Student: The site we're aiming at looks awkward. It offers a strand whose backbone wants a partner, positive side chains at Lys72, Lys78 and Arg81, and greasier ground around Ile38, Tyr71, Tyr82 and Leu84. One small binder has to satisfy all of that. The target is a DUF3343 domain-containing protein from Clostridium intestinale, and the binder is a 92-residue minibinder.
Target: MKIAYIVVFYSNSECLQLFKILKNKEFDISMIATPCTITAGCSRAIEFTENDLDKVIEEIKSNSIRIRNVYKRVINGKSLRYVLVKI
Starting binder: HNNENEEIRALIKPKGVTEKGLDRLDDELEKYSDEDGEMAEILYVKKDGKEEIFLKFKKKDLSEKERKEIAKELSEAKSIDEIIDVIDEYLN
How does the start sit there, and how do we know whether a change helps?

Tutor: In the model, the binder's strand 2 (Ala40, Ile42, Tyr44) pairs backbone to backbone with the target's Lys78, Leu80, Tyr82 and Leu84. Helix 1 brings Glu19 to the target's Lys72, and Asp23 and Asp26 to its Arg81. The structures are computed, and so is every verdict on whether a change helps, hurts or does nothing; none of it is measured.

Student: The first round is p.Pro14Val + p.Val45Glu + p.Leu55Ile. Val45 is on strand 2, against the target's Leu84; the other two have no steady contact. Is this variant a poorer binder than the starting reference?

Tutor: No, it is predicted to be a better one, and it becomes the reference. Glu45 keeps touching the target's Leu84 and adds a hydrogen bond to its Tyr71. A polar side chain near that tyrosine's hydroxyl may help, but positions 14 and 55 changed too, so the credit stays shared.

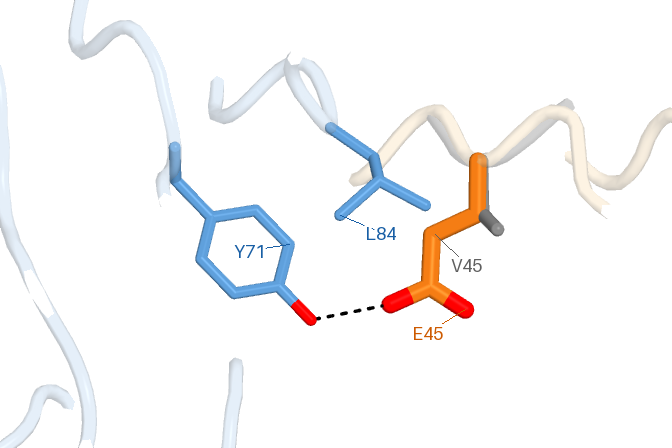
Close-up of p.Val45Glu, with the old side chain gray, the new one orange, and the target's Tyr71 and Leu84 blue. Each close-up shows one of several predicted models, with close polar atoms joined by dashes; the text counts only contacts that most of the models share.

Student: Next is p.Glu35Met + p.Glu41Asp + p.Leu43Gln. Glu41 hydrogen-bonds to the target's Thr37, and Leu43 nestles among its Thr37, Ile38, Tyr71 and Tyr82. Tell me if this compromises binding.

Tutor: Yes, badly, by prediction, so the reference stays. The model no longer settles on a way of docking, which leaves no new contacts to read. My inference is that Gln43 puts a polar group where the target offers mostly greasy surface, though the three changes can't be separated.

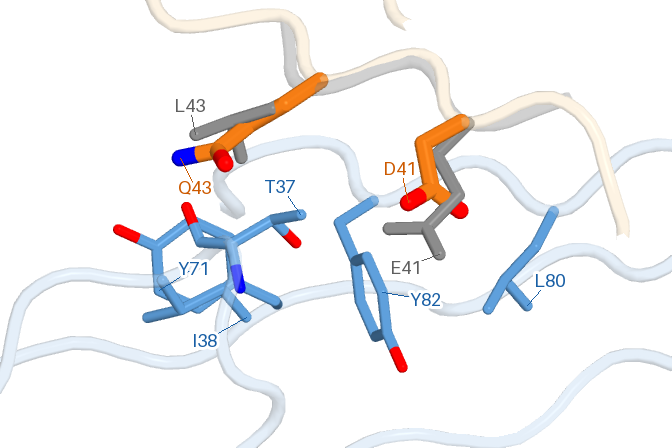
Close-up of p.Leu43Gln and p.Glu41Asp, with the target's Thr37, Ile38, Tyr71, Leu80 and Tyr82.

Student: Now p.Val14Pro + p.Ala40Pro + p.Glu45Val + p.Ile55Leu. Ala40 begins the strand pairing, at the target's Lys78 and Leu80. After these changes, how well does the binder bind?

Tutor: Probably far less well than the reference, which is kept. Docking becomes uncertain again. This round is unusually informative: positions 14, 45 and 55 simply return to their starting residues, and the starting design did dock. That points to Pro40, probably because proline lacks the backbone hydrogen that strand pairing uses.

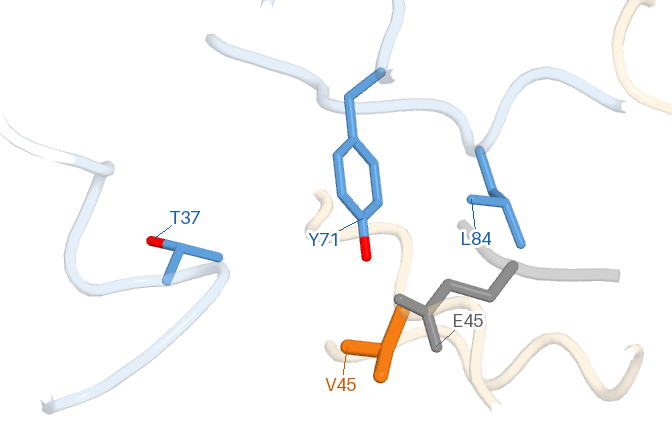
Close-up of p.Glu45Val, the variant laid onto the earlier design's pose, with the target's Thr37, Tyr71 and Leu84.

Student: Then p.Ile42Leu + p.Glu45Ala + p.Lys47Leu, all on strand 2. Ile42 pairs with the target's Leu80 and Tyr82 and lies against Arg81. Would this variant bind less well than the reference?

Tutor: Yes, far less well, according to the prediction, and the reference is unchanged. The binder docks differently: Ala45 takes over the backbone pairing that Ile42 had, Leu47 pairs with the target's Tyr82 and Leu84, and Leu42 ends up against Ser79. Perhaps the extra greasy side chain at 47 favors this other alignment, but the round can't single it out.

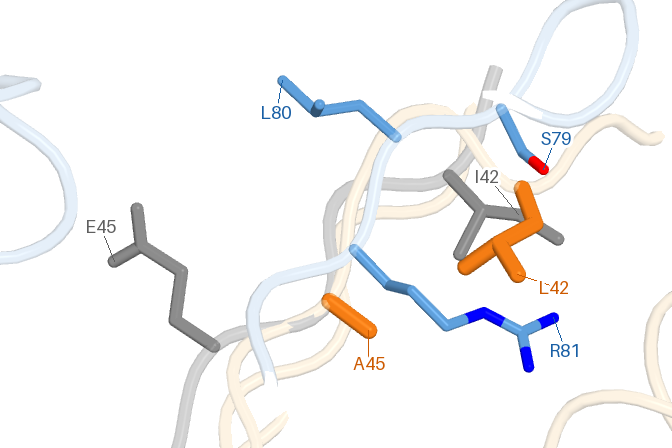
Close-up of p.Glu45Ala and p.Ile42Leu, the old binder laid onto the new pose, with the target's Ser79, Leu80 and Arg81.

Student: The next round is p.Glu35Ile + p.Asp36Glu + p.Met39Gln + p.Glu45Val. Three of these are in the loop before strand 2, where Met39 covers the target's Lys78, Ser79 and Leu80. Is it better, worse, or the same as the reference?

Tutor: Worse, by prediction, though the model still docks it; the reference stands. Gln39 keeps Lys78 and Leu80 but loses Ser79, Ile35 loses a slight contact with Lys78, and Val45 gives up the hydrogen bond to Tyr71. Several small losses may simply add up.

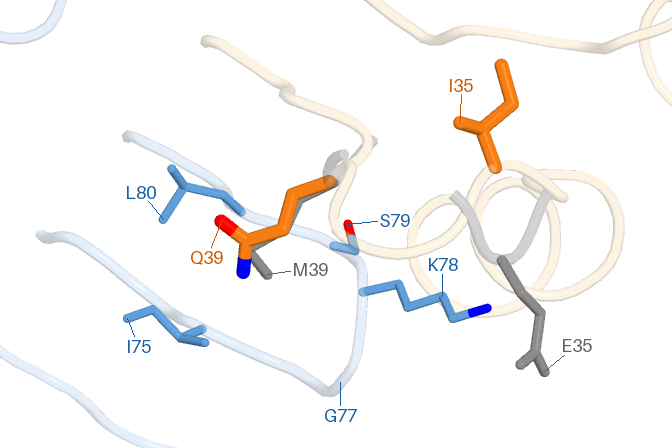
Close-up of p.Met39Gln and p.Glu35Ile, with the target's Ile75, Gly77, Lys78, Ser79 and Leu80.

Student: Now p.Glu38Pro + p.Glu45Val + p.Glu73Lys. Positions 38, in the loop, and 73, on helix 2, have no steady contact with the target. Is this variant a poorer binder than the reference?

Tutor: No, a better one is expected, and it becomes the new reference. Val45 still loses the bond to the target's Tyr71, but Pro38 lightly meets Lys78, and the backbone of the binder's Gly37 now hydrogen-bonds to Lys78. The firmer loop contact may outweigh the loss, since proline stiffens a chain, but the round doesn't prove it.

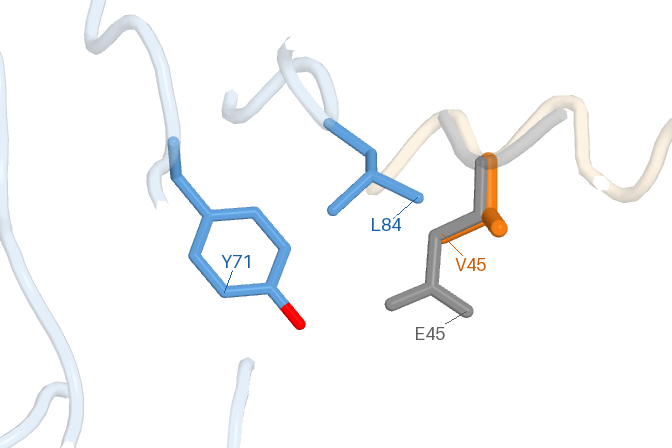
Close-up of p.Glu45Val, with the target's Tyr71 and Leu84.

Student: On that design, p.Pro38Val + p.Met39Ile + p.Leu43Ala + p.Tyr44Ile. Tyr44 pairs with the target's Tyr82 and Leu84 and covers Val83. Tell me if this compromises binding.

Tutor: Yes, the predicted loss is large, and the reference remains. Ile44 keeps both the pairing and the contact with Val83. Ala43, however, reaches only Thr37, losing Tyr71 and Tyr82, and Gly37's bond to Lys78 disappears. Alanine is probably too small to fill leucine's place, though it isn't tested alone.

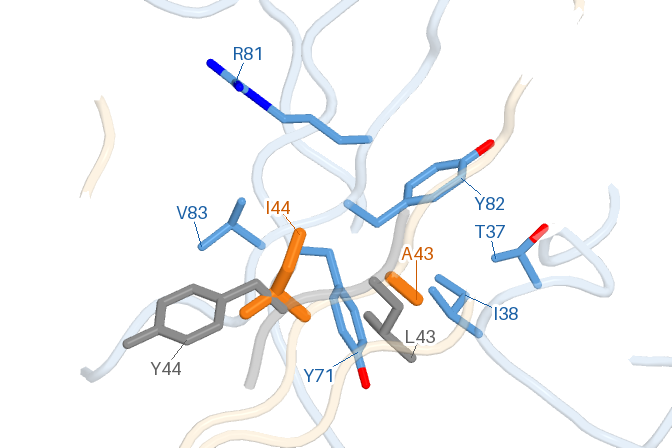
Close-up of p.Tyr44Ile and p.Leu43Ala, with the target's Thr37, Ile38, Tyr71, Arg81, Tyr82 and Val83.

Student: Next, p.Ser33Val + p.Val45Glu + p.Lys65Glu. Ser33 is in the loop and Lys65 on helix 2, neither with a steady contact. After these changes, how well does the binder bind?

Tutor: Probably far less well, so the reference is kept. The model can't place the binder reliably, and the old contacts don't explain why. Glu45 docked well in an earlier design, so it isn't an obvious culprit.

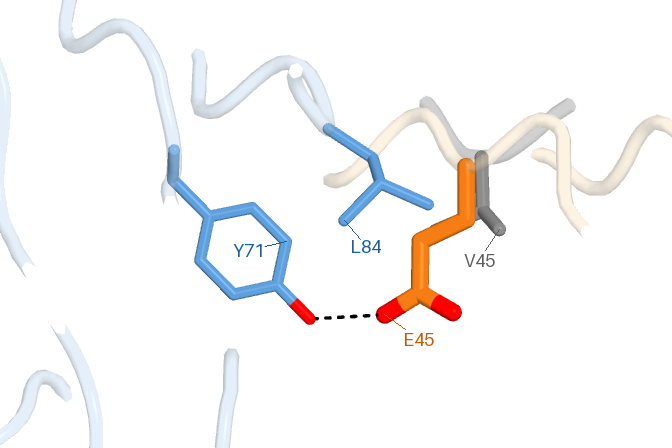
Close-up of p.Val45Glu, with the target's Tyr71 and Leu84.

Student: Then p.Leu22Asp + p.Asp34Phe + p.Gly37Trp + p.Met39Phe. Leu22, on helix 1, rests against the target's Arg81; the others are in the loop by Lys78. Would this variant bind less well than the reference?

Tutor: Yes, much less well in the computed ranking, and the reference doesn't move. No dependable docking survives. Replacing glycine, the smallest residue, with tryptophan, the largest, may crowd the loop, but any of the four could contribute.

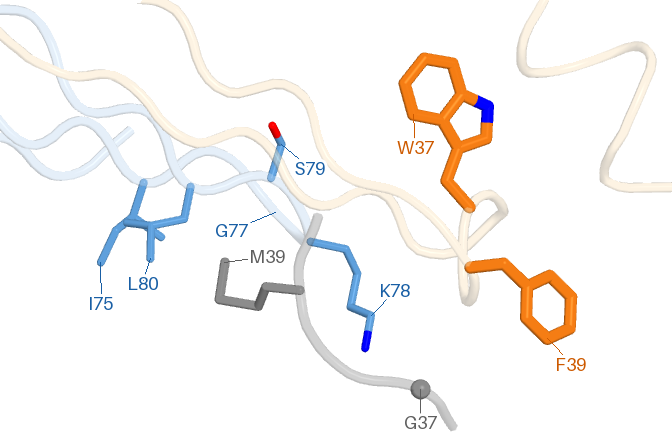
Close-up of p.Met39Phe and p.Gly37Trp, the variant laid onto the earlier design's pose, with the target's Ile75, Gly77, Lys78, Ser79 and Leu80.

Student: Now p.Leu11Val + p.Ser33Val + p.Val45Glu + p.Lys56His. Leu11 is away from the target, and Lys56 only grazes its Thr37. Better, worse, or the same as the reference?

Tutor: Better, by prediction, and it becomes the reference. Val33 now lies against the target's Lys78, Glu45 regains the hydrogen bond to Tyr71, and the binder's Asp26 also meets Asn76. Those added contacts plausibly help. Notice that Val33 and Glu45 were both in the round with Lys65Glu, so that pair alone can't account for its failure to dock.

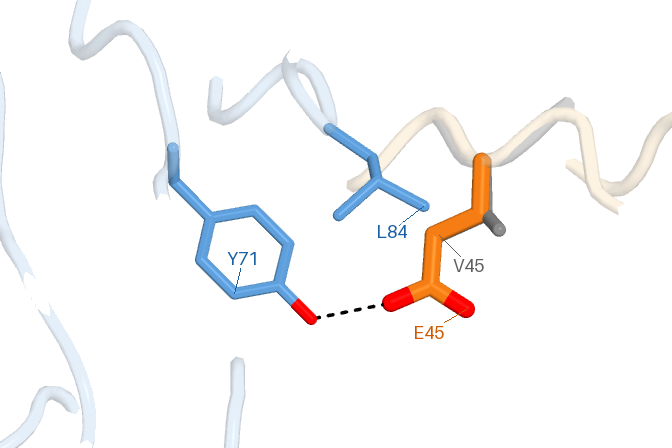
Close-up of p.Val45Glu, with the target's Tyr71 and Leu84.

Student: On this design, p.Asp23Asn + p.Asp26Phe + p.Glu45Tyr. Both aspartates form salt bridges with the target's Arg81, and Asp26 also hydrogen-bonds to Ser79. Is this variant a poorer binder than the reference?

Tutor: Yes, far poorer by prediction, and the reference stays. Docking is no longer dependable. The likely reason is charge: neither asparagine nor phenylalanine can offer Arg81 a negative partner. Tyr45 may matter as well.

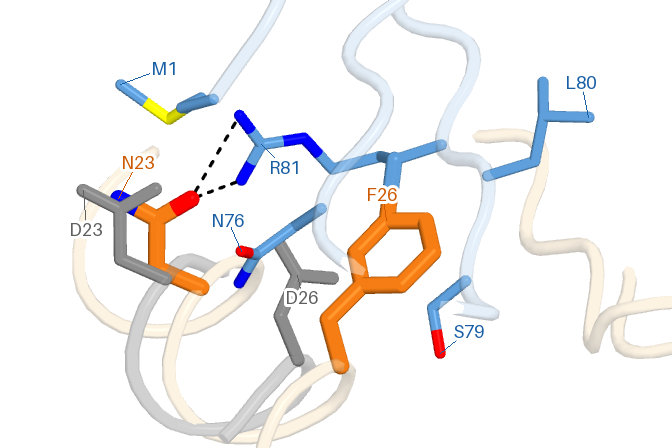
Close-up of p.Asp26Phe and p.Asp23Asn, with the target's Met1, Asn76, Ser79, Leu80 and Arg81.

Student: A gentler set: p.Leu22Met + p.Asp26Asn + p.Glu41Leu + p.Ile42Val. Tell me if it compromises binding.

Tutor: Yes, and heavily, by prediction; the reference is retained. Yet most contacts persist. Met22 reaches the target's Arg81 and Val83, Leu41 covers Thr37, Leu80 and Tyr82, and Val42 keeps Ile42's contacts. Asn26 still hydrogen-bonds to Ser79 and Arg81 but has lost its charge, and so the salt bridge. That may be the costly part, though the contacts hardly explain so large a drop.

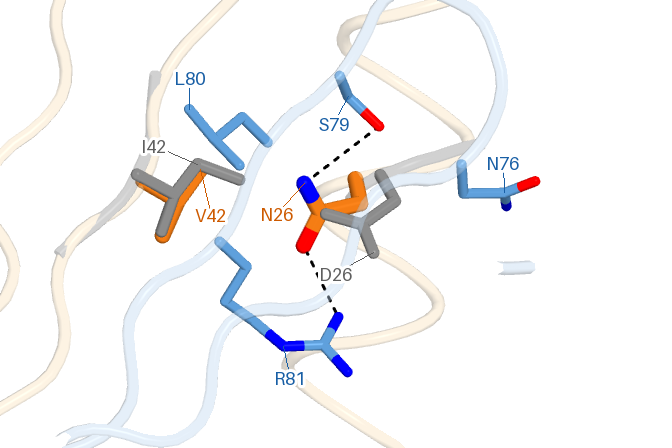
Close-up of p.Asp26Asn and p.Ile42Val, with the target's Asn76, Ser79, Leu80 and Arg81.

Student: Next, p.Pro38Val + p.Glu41Val + p.Leu43Tyr. After these, how well does the binder bind?

Tutor: Probably far less well, so the reference holds. Tyr43 gains a hydrogen bond to the target's Thr37 but loses Tyr71, and Val41 trades its bond to Thr37 for contact with Tyr82. Farther off, Glu30 and the backbone of Glu35 let go of Lys78. Tyrosine's bulk at 43 may disturb the fit, but that is only a guess from a joint change.

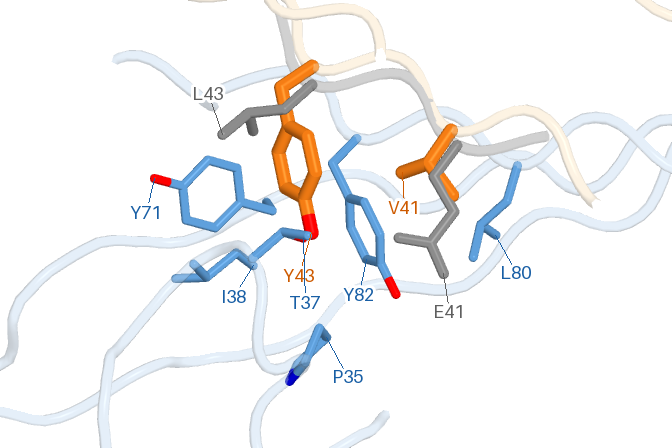
Close-up of p.Leu43Tyr and p.Glu41Val, with the target's Pro35, Thr37, Ile38, Tyr71, Leu80 and Tyr82.

Student: Then p.Ala40Met + p.Leu43Glu + p.Glu45Ser, all on strand 2. Would this variant bind less well than the reference?

Tutor: Yes, far less well by prediction, and the reference is unchanged. Met40 keeps the backbone pairing and even adds contact with the target's Lys78 and Ser79. Glu43 only skims the residues Leu43 covered, and Ser45 loses the bond to Tyr71. A charge at 43 probably suits that greasy patch poorly.

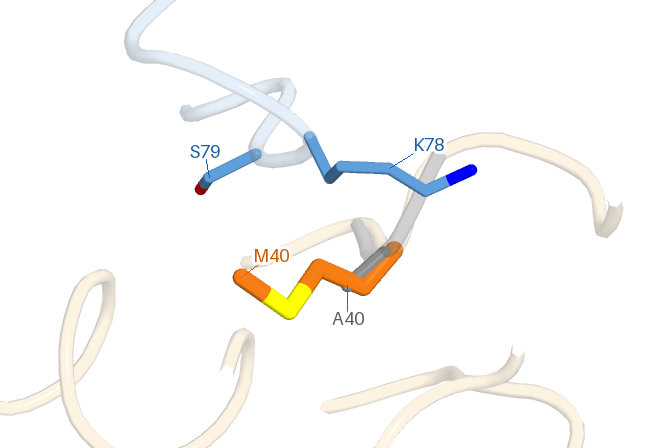
Close-up of p.Ala40Met, with the target's Lys78 and Ser79.

Student: Now p.Glu19Met + p.Asp23Ala + p.Asp26Trp + p.Lys46Arg. That removes all three helix 1 acids facing the target's Lys72 and Arg81. Better, worse, or the same as the reference?

Tutor: Much worse, by prediction, and the reference stays. The model finds no trustworthy docking. Losing three negative charges opposite two positive residues is the likeliest reason, although the round doesn't say which acid matters most.

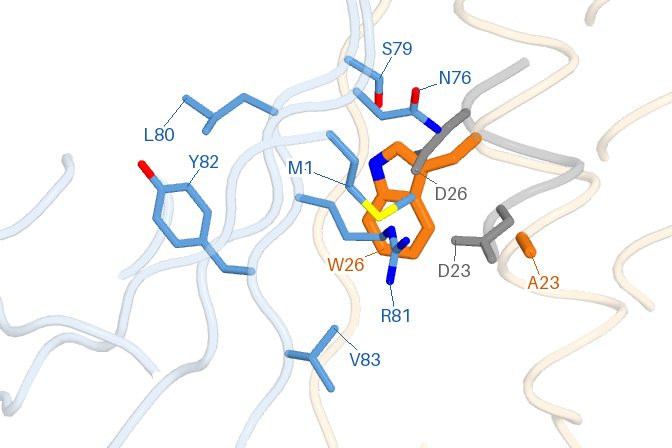
Close-up of p.Asp26Trp and p.Asp23Ala, the variant laid onto the earlier design's pose, with the target's Met1, Asn76, Ser79, Leu80, Arg81, Tyr82 and Val83.

Student: Next, p.Leu22Phe + p.Asp23Tyr + p.Lys47Ala. Lys47 lies along the target's Leu84. Is this variant a poorer binder than the reference?

Tutor: Yes, far poorer by prediction, and the reference is kept. Docking is again unreliable. Tyr23 can't replace aspartate's charge opposite Arg81, which may be the main loss, but Phe22 and Ala47 came with it.

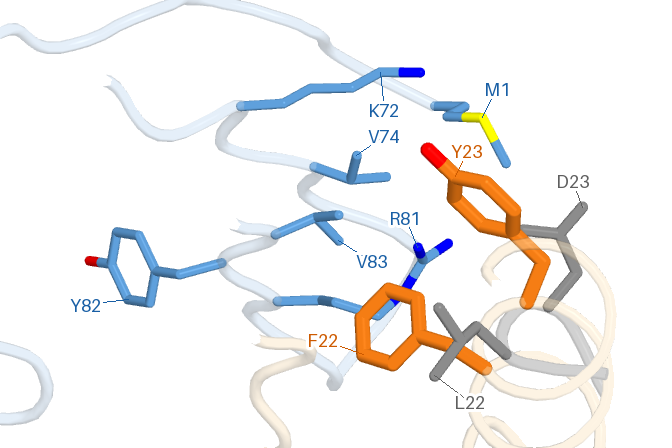
Close-up of p.Asp23Tyr and p.Leu22Phe, the variant laid onto the earlier design's pose, with the target's Met1, Lys72, Val74, Arg81, Tyr82 and Val83.

Student: And p.Met39Gln + p.Glu41Leu + p.Leu43Ile? Tell me if that compromises binding.

Tutor: No, binding is predicted to stay about the same; with no gain, the reference remains. Gln39 hydrogen-bonds to the backbone of the target's Gly77, Leu41 covers Thr37, Leu80 and Tyr82, and Ile43 keeps Thr37 and Tyr82 but loses Ile38 and Tyr71. Gains and losses seem to balance.

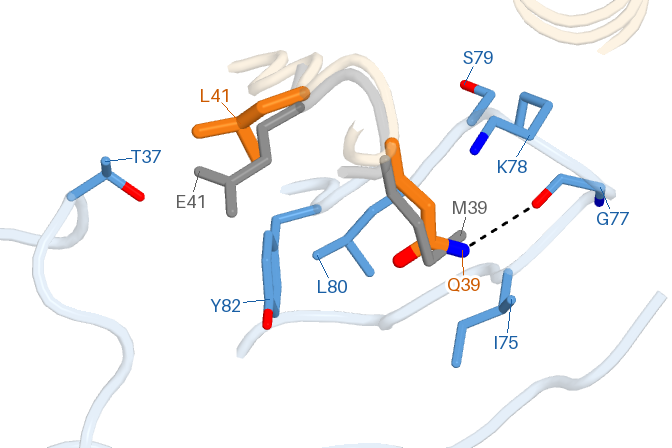
Close-up of p.Met39Gln and p.Glu41Leu, with the target's Thr37, Ile75, Gly77, Lys78, Ser79, Leu80 and Tyr82.

Student: So which design comes out on top?

Tutor: The one that brought in Val11, Val33, Glu45 and His56 together, on top of the earlier gains. It is predicted to be far better than the start.
Best design: HNNENEEIRAVIKVKGVTEKGLDRLDDELEKYVDEDGPMAEILYEKKDGKEEIFIHFKKKDLSEKERKEIAKKLSEAKSIDEIIDVIDEYLN

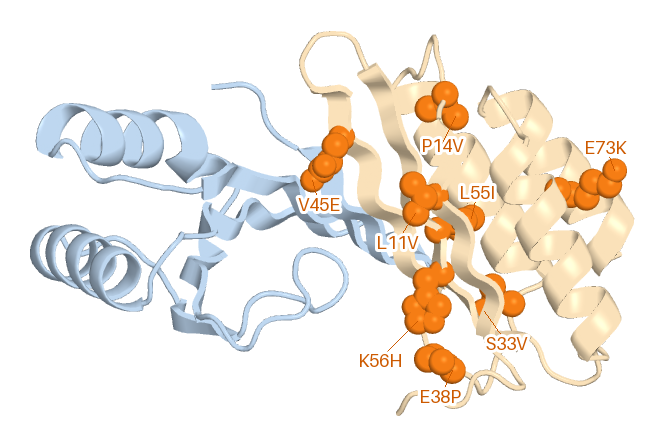
The whole final complex, target pale blue and binder pale orange, with side chains that differ from the start as orange spheres.

Student: What does this target want from a binder, then?

Tutor: The predictions favor three things. First, acids on helix 1: Glu19 for the target's Lys72, Asp23 and Asp26 for Arg81, with Leu22 alongside. Every round that replaced any of these fell far behind, though always with other changes.

Second, an unbroken strand 2 from 40 to 44. Proline at 40 is the clearest thing to avoid. Ile42 is best kept, since leucine and valine there both came in losing sets.

Third, a mid-sized greasy side chain at 43. Leucine works and isoleucine is tolerated, while glutamine, alanine, tyrosine and glutamate all appeared in much weaker variants.

Other positions are looser. At 45, glutamate and valine each featured in an improvement, so neither is settled as superior. Position 41 accepts glutamate or leucine. Position 39 suits methionine, and glutamine can pass in some company. By Lys78, Gly37 and Val33 belong to the best design, but their separate worth is untested.